Side-chain replacements in a minibinder against a TetR family regulator

The starting design is a 67-residue minibinder that lays two helices against its target, a TetR family transcriptional regulator from a Myxococcales bacterium.

Target sequence, possibly one domain of the protein: MARQWVARPPPTGRRRAMPDHTEHPRRLIILRAAERLFAHYGPTKTTVADIARQASVGVGTVYLEFSSKDAILAELATSRHQQILDLIQRAARETGDNHPARLRAVLDARVQAFLSQQEGGAHASDLLHCVCPAIARAWEAYQRAERDLLTQLIREGVEAGAFVSDDPAHTAATILDAYTCFAPPLLFHRDHDRLPHDLAQLHRLILQGLVFRDDVSSL

Starting design: SRRVDRRFIRLVVRIIGFQIREFPRIEKGSGDDSDENRVLAEHFRQALSRLARRLQRYARRERRDRR

In silico complex, binder last:
């Protein structure tokens, strides 16, 4: 059952405050409040005043921690992108030294991690794709990081004799372009019933082109 | 490297074919929202454009190798 987050006034009564000697507890409270509101109402309809109210802090306190709503959006987007990178890296580590299976597992984990960003409200995935310049810059940084990860996976496969590529970075970028229909925003408009089958077809196509084959064995 | 180049070119051509078959199905899934369909089409066109430029890289290398 998907959870739907609905913004509410804070409960009446005393708020528990984090001590100032800890790392930025007000910053985390503000980020959590903003994430809830953005997931439910979207970035456009959410104001800094709304965030302050949800976090039970003054508007001035929000501005002490963040220069703007865009700064809050950028940090939330970056945090979600780091979660995606962590999941992808975990998939690579857990698969071990089977290079084709590892690449497939990473690409599967990537799709699943993108889909998980729809949780929390009707606008939850807006942090992945938005016309906001701050989110677009965060997305570009994420895209560089995921490209570097795939480049390393392909390079390792080439060094092990599992893959054929004379330019692993170029190959990684090409693979990511191939998966455009399995990334935001196109991913979120796909038929979910067909998604596993369509994804598997692209995996086979990519691996057939990348995996080394001994021509003698084909006789 | 010419075998590697031909292998990679074949892969890119097949990727483009896959993308062309997939997009109409995604467009149908988005419904009749013309602004949303325009955004989706632009993402798709940009991806195809990047893939096409990768083929041009190998066309330039092929011409140099003949000289």
């Amino acid at each position: 059952m998907a959870r739907q987050w609905v913004a509410r006034p804070p409960p009446t009564g005393r708020r528990r405050a984090m001590p100032d000697h800890t790392e930025h507890p007000r910053r985390l409270i503000i980020l959590r409040a903003a994430e809830r509101l953005f997931a439910h109402y979207g970035p456009t309809k959410t104001t800094v005043a709304d965030i302050a109210r949800q976090a039970s802090v003054g508007v001035g306190t929000v501005y002490l921690e963040f220069s703007s709503k865009d700064a809050i959006l950028a940090e939330l987007a970056t945090s979600r992108h780091q979660q995606i990178l962590d999941l992808i890296q975990r998939a690579a580590r857990e698969t071990g030294d089977n290079h084709p299976a590892r690449l497939r597992a990473v690409l599967d984990a990537r799709v699943q991690a993108f889909l998980s960003q729809q949780e929390g409200g009707a606008h939850a995935s807006d942090l992945l794709h938005c016309v906001c310049p701050a989110i677009a810059r965060a997305w570009e940084a994420y895209q560089r990081a995921e490209r570097d990860l795939l480049t390393q996976l392909i390079r390792e496969g080439v060094e092990a004799g599992a893959f054929v590529s004379d330019d692993p970075a170029h190959t990684a970028a090409t693979i990511l372009d191939a998966y455009t229909c399995f990334a935001p925003p196109l991913l979120f408009h796909r038929d979910h019933d067909r998604l596993p089958h369509d994804l598997a077809q692209l995996h086979r196509l990519i691996l057939q082109g990348l995996v080394f084959r001994d021509d003698v064995s084909s006789l | 490297s010419r075998r590697v180049d031909r292998r990679f070119i074949r892969l890119v051509v097949r990727i483009i074919g896959f993308q062309i078959r997939e997009f109409p199905r995604i467009e149908k899934g988005s419904g009749d929202d013309s602004d949303e369909n325009r955004v989706l089409a632009e993402h798709f066109r940009q991806a195809l454009s990047r893939l096409a430029r990768r083929l041009q890289r190998y066309a330039r290398r092929e011409r140099r190798d003949r000289r």

All structures and binding changes described here are a model's predictions, not observations.

Residues numbered above 67 belong to the target, and all others named here to the binder. On helix 1, Leu11, Ile15 and Phe18 cover a hydrophobic patch that includes Phe182, Leu202, Leu205 and Ile206. Helix 2 runs from His189 toward Asp167, presenting arginines to the target's aspartates. Each trial modifies the best design so far, the incumbent, and is judged against it.

1. Phe8 on helix 1 rests against His170, Thr171 and Thr174, and Tyr58 on helix 2 also meets His170. What follows from Phe8→Met with Tyr58→Phe? Result: The calculation is essentially indifferent, and the incumbent stays. Met8 only grazes Thr171, Phe58 keeps His170, and the Arg57–Asp167 salt bridge is lost. New contacts, Ser1 with Asp166 and Val4 with Ser165, may compensate.

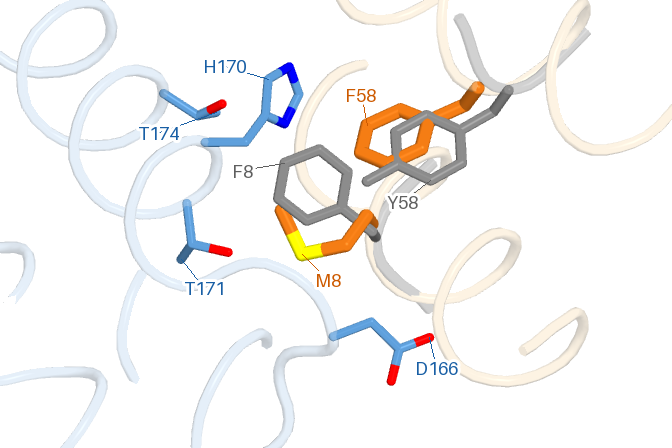
Phe8→Met and Tyr58→Phe, with old side chains gray, new ones orange, and target Asp166, His170, Thr171 and Thr174 blue. Dashes in these pictures mark polar contacts in a single prediction; the discussion ignores those that don't recur across predictions.

2. On helix 2, Leu40 lies against Pro185, Leu186 and His189, while Arg54 hydrogen-bonds to His170 and Thr174 and pairs with Asp177. How do Leu40→Glu and Arg54→Ile fare? Result: They are strongly disfavored by the calculation. No reliable binding pose emerges. A charge on a largely nonpolar patch and the removal of a salt bridge are both plausible causes.

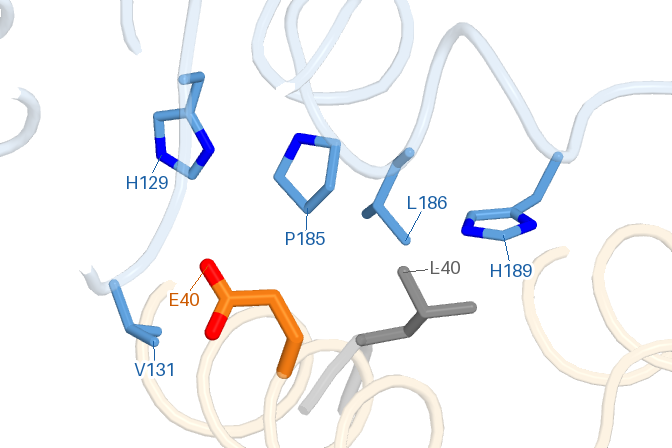
Leu40→Glu, with target Pro185, Leu186 and His189.

3. Arg25 on helix 1 forms a salt bridge with Asp198 but sits near the like-charged Arg194. What if Arg25→Tyr accompanies Arg54→Ser, at the position paired with Asp177? Result: The calculation disfavors this heavily. The binder cannot be placed with confidence. Neither new side chain can form a salt bridge, which may be the cost.

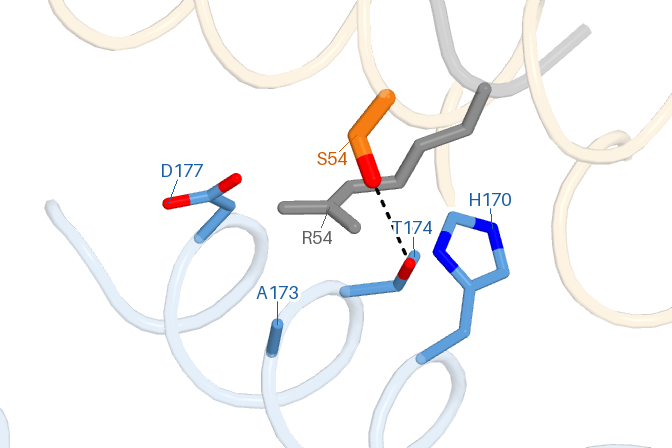
Arg54→Ser, with target His170, Ala173, Thr174 and Asp177.

4. Phe8 and Arg57 both touch His170, and the arginine, on helix 2, also pairs with Asp167. What comes of Phe8→Leu and Arg57→Asn? Result: This pair is disfavored by a wide margin. With the pose uncertain, the reason is conjecture: leucine lacks the ring's broad face, and asparagine lacks arginine's reach and charge.

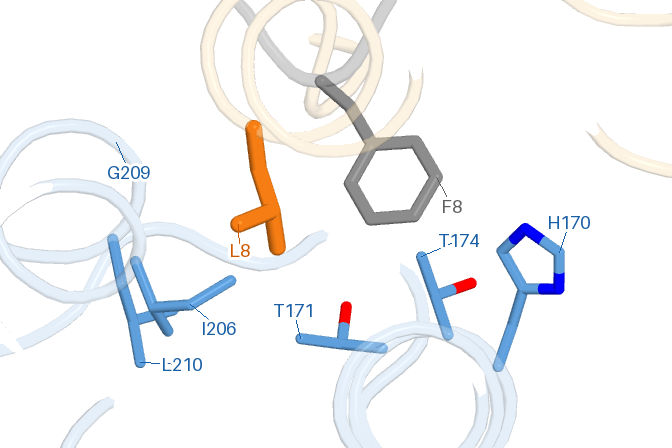
Phe8→Leu, with target His170, Thr171 and Thr174.

5. Gln19 on helix 1 hydrogen-bonds to the backbone of Asp177 and Ala178, and Leu40 sits against Pro185, Leu186 and His189. How are Gln19→Asn and Leu40→Trp received? Result: The incumbent is greatly favored over them. The model settles on no dependable arrangement. The shorter amide may fall short of the backbone, or the bulky indole may crowd leucine's site.

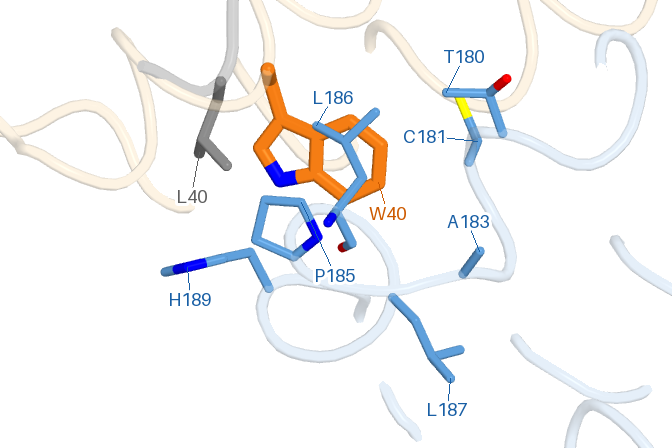
Leu40→Trp laid onto the incumbent's pose, with target Pro185, Leu186 and His189.

6. Arg61, late in helix 2, forms a salt bridge with Asp166. What happens when Arg61→Gln joins Leu40→Asn, at the contact with Pro185 and Leu186? Result: The variant is sharply disfavored. Its placement is unresolved. Asparagine is close to leucine in size but polar, so it may suit this patch poorly, though the lost charge at position 61 could also matter.

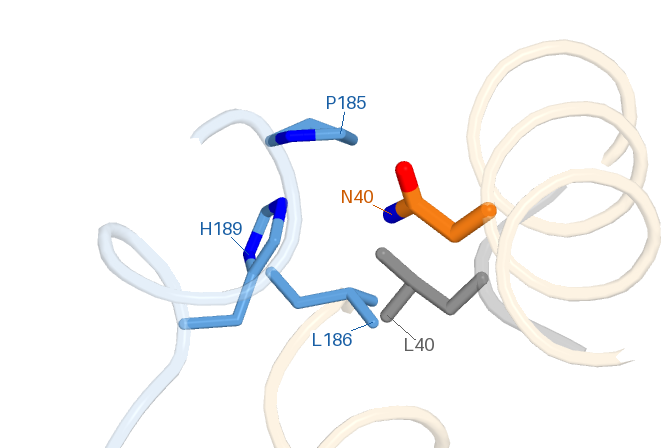
Leu40→Asn, with target Pro185, Leu186 and His189.

7. On helix 1, Glu22 pairs with Arg190 but lies near the negative Asp198, and Gly29 scarcely reaches His189. What do Glu22→Gln and Gly29→His do? Result: The calculation favors them, and both enter the new incumbent. Gln22 hydrogen-bonds to Arg190 and rests against Cys181 and Asp198, while His29 meets Arg190 and Asp191. The neutral amide probably relieves repulsion and the histidine adds contact surface, but their shares cannot be separated.

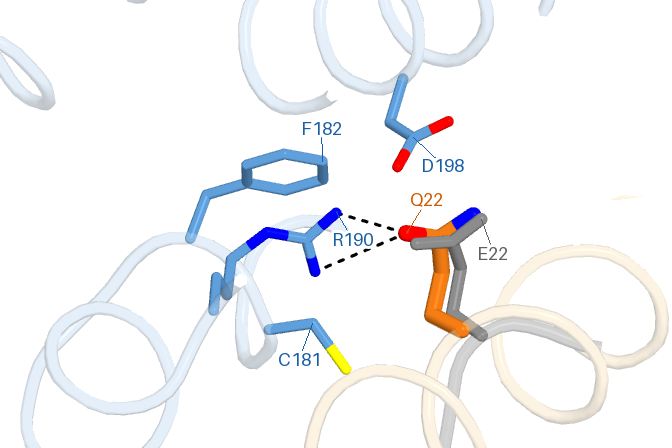
Glu22→Gln, with target Cys181, Phe182, Arg190 and Asp198.

8. Leu11 now nestles against Ile206 and Gly209, and Phe44 on helix 2 touches Cys181. Where do Leu11→Ile and Phe44→Gln lead? Result: They are strongly disfavored. The binder adopts a different pose, with Ile11 on Leu205 and Gln44 against Thr180, Pro185 and Leu186, hydrogen-bonded to the last one's backbone. Altered shape at position 11 or polarity at 44 may undermine the original packing.

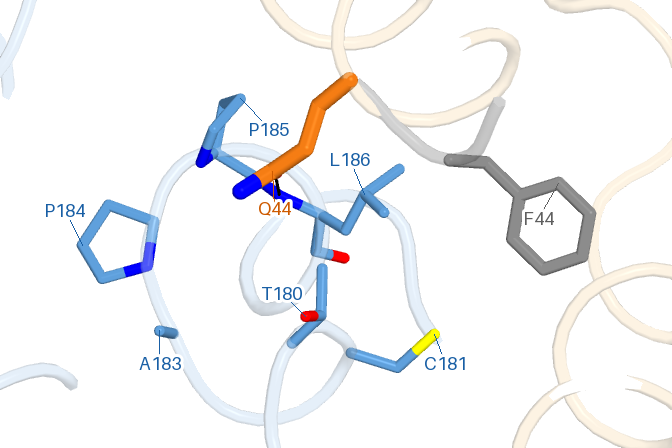
Phe44→Gln, with target Thr180, Cys181, Pro185 and Leu186.

9. Phe8 still covers His170, Thr171 and Thr174, a helical turn from Leu11 on Ile206 and Gly209. What about Phe8→Met with Leu11→Tyr? Result: The calculation heavily disfavors the combination. Met8 only brushes Gly209, and Tyr11 lies on Gln208 and Gly209, away from Ile206. Since Met8 is tolerated in trial 1, suspicion falls on tyrosine, perhaps too large for leucine's place.

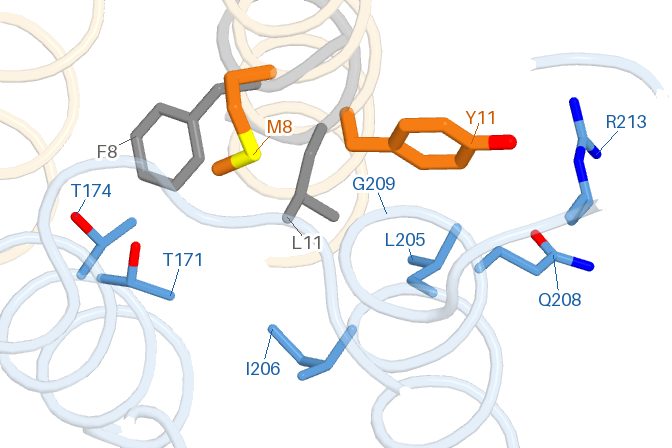
Leu11→Tyr and Phe8→Met, with target Thr171, Ile206, Gln208 and Gly209.

10. Along helix 2, Ala47 contacts Thr180 and Tyr58 contacts His170. How do Ala47→Thr and Tyr58→Thr compare with the incumbent? Result: The pair is favored by the calculation and carried forward. Thr47 only skims Asp177 and Thr180, as Thr58 does His170. The Gln19–Asp177 hydrogen bond disappears, along with the Ile26–Leu186 and Leu40–Pro185 contacts. These changes do not explain the gain.

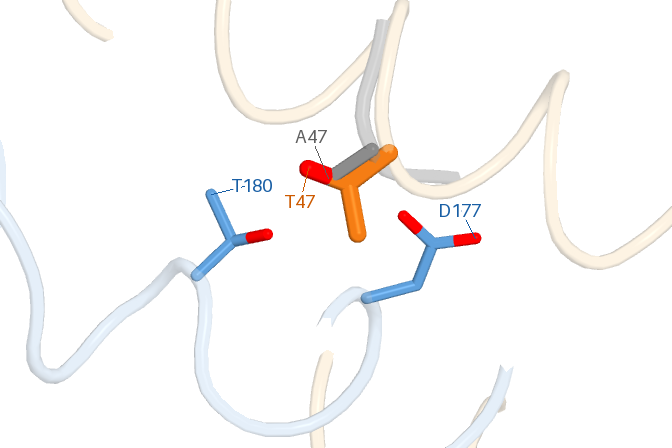
Ala47→Thr, with target Asp177 and Thr180.

11. Leu51 on helix 2 leans on Asp177, and Phe8 on His170, Thr171 and Thr174. What is the effect of Phe8→Asn with Leu51→Phe? Result: This design is severely disfavored. No trustworthy pose is found. A small amide may be a poor substitute for the ring at position 8, or the added bulk at 51 may not fit.

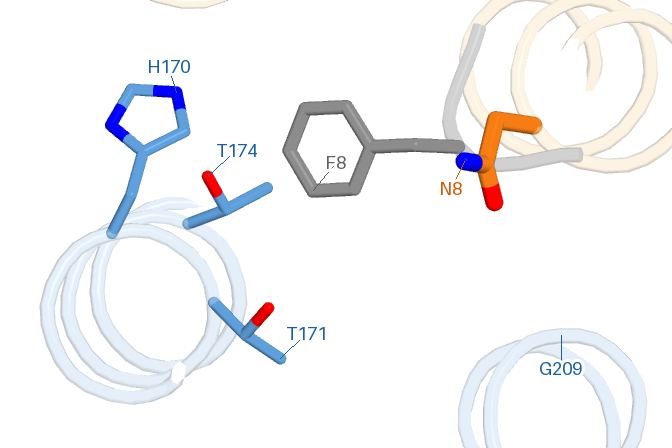
Phe8→Asn, with target His170, Thr171 and Thr174.

12. Asp5, early in helix 1, lies near the like-charged Asp166, and Leu40 now touches Leu186 and His189. What do Asp5→Val and Leu40→Val bring? Result: The calculation has no clear preference, so neither is kept. Val40 preserves both contacts, Val5 hardly meets Asp166, and Arg61 gains a salt bridge to that aspartate. A smaller branched hydrophobic residue seems adequate at position 40.

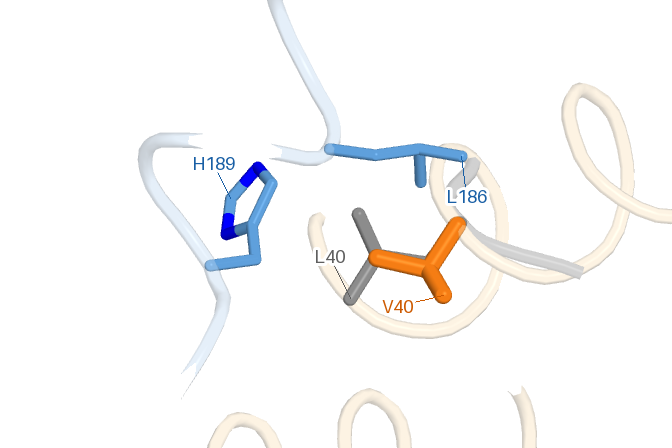
Leu40→Val, with target Leu186 and His189.

13. Ile15 sits against Ala178 and Ile206, while Glu36 on helix 2 hydrogen-bonds to His189. How does the design respond to Ile15→Val and Glu36→Leu? Result: The variant is disfavored, though less severely than those in trials 8 and 9. Val15 touches Leu202 instead, and Leu36 keeps contact with His189 without the hydrogen bond. Either reduced hydrophobic filling or the missing bond could be responsible.

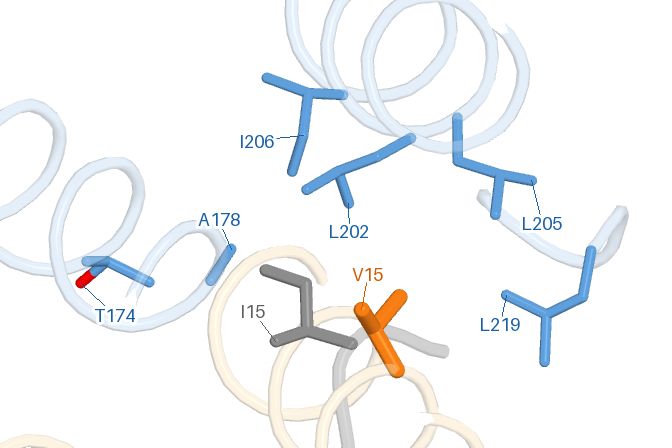
Ile15→Val, with target Ala178, Leu202 and Ile206.

14. Glu36 bonds to His189, and Arg54 lies along His170, Ala173 and Thr174 while pairing with Asp177. What of Glu36→Ser with Arg54→Leu? Result: The calculation favors the incumbent by far. Ser36 has no stable partner, and Leu54 only grazes His170. His43 and Leu51 lose contacts, although Arg2, Ile16 and Phe44 gain some. Together with trials 2 and 3, this suggests that arginine's length and charge matter at position 54, though it is never replaced alone.

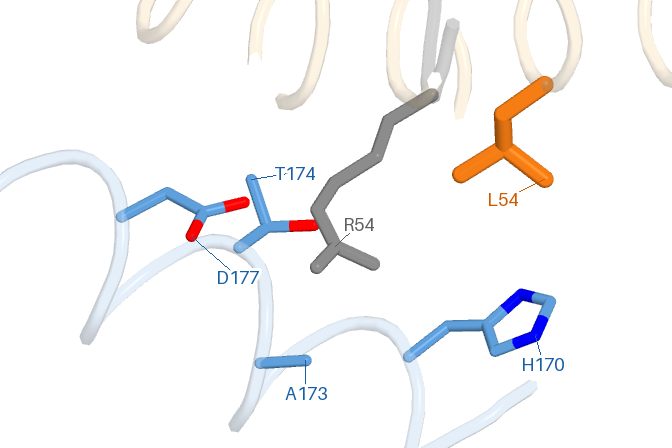
Arg54→Leu, with target His170, Ala173, Thr174 and Asp177.

15. His29 now rests on His189 and hydrogen-bonds to its backbone, while Asp5 remains near Asp166. How do Asp5→Val and His29→Tyr turn out? Result: They are strongly disfavored. The model cannot dock the binder convincingly. Val5 is tolerated in trial 12, so the likelier cause is tyrosine, whose larger ring may not reproduce histidine's hydrogen bond.

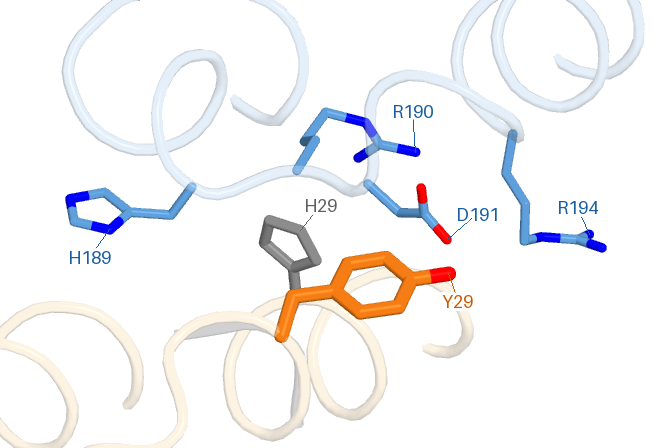
His29→Tyr laid onto the incumbent's pose, with target His189, Arg190 and Asp191.

16. Val4 on helix 1 touches the loop residues Val164, Ser165 and Asp166, and Leu40 meets Leu186 and His189. What follows from Val4→Ile and Leu40→Met? Result: The calculation disfavors them by a large margin. The pose shifts, leaving Ile4 with only Val164 and Met40 scarcely on His189. Phe44 and Leu48 gain contacts, but His43 leaves Pro185 and Leu186, and the Arg50–Asp177 salt bridge breaks. Either longer side chain may displace the binder.

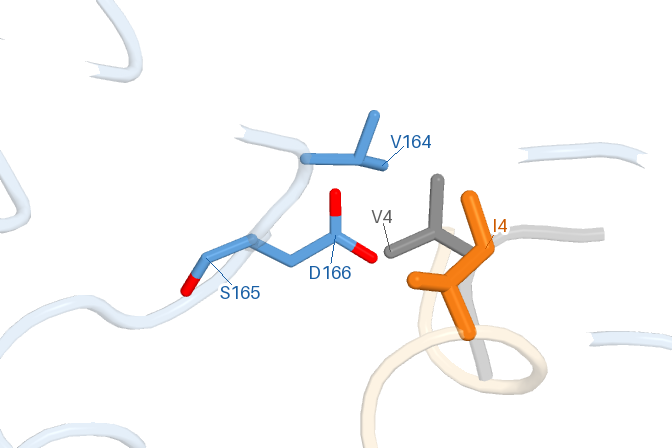
Val4→Ile, with target Val164, Ser165 and Asp166.

The best design overall comes from trial 10 and carries Glu22→Gln, Gly29→His, Ala47→Thr and Tyr58→Thr. The calculation favors it over the start, and its interface is predicted with confidence.

Final design: SRRVDRRFIRLVVRIIGFQIRQFPRIEKHSGDDSDENRVLAEHFRQTLSRLARRLQRTARRERRDRR

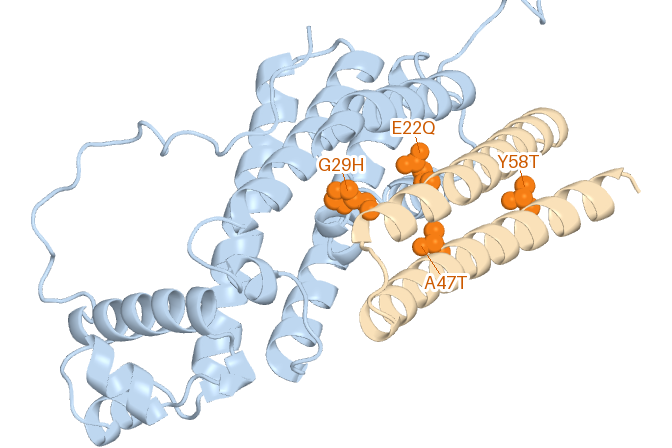
The final complex, with the target pale blue, the binder pale orange and the side chains that differ from the start as orange spheres.

What, then, does this target want? On helix 1, the predictions favor hydrophobic side chains: Phe8 against His170 and Thr174, and Leu11 and Ile15 around Ile206. Farther along, they favor the pairing of a neutral Gln22, between Arg190 and Asp198, with His29 beside His189. On helix 2, they favor a hydrogen-bonding Glu36, a compact branched leucine or valine at 40, threonines together at 47 and 58, and a long, positive Arg54 reaching Asp177.

Because every replacement comes with a partner, the cautions are inferences. The predictions argue against polar, bulky or longer side chains at 40, shorter uncharged ones at 54, leucine or asparagine at 8, and tyrosine at 11 or 29. Even conservative replacements at 4, 11, 15 and 19 occur in disfavored designs, so the predictions appear to reward shape as well as chemical class.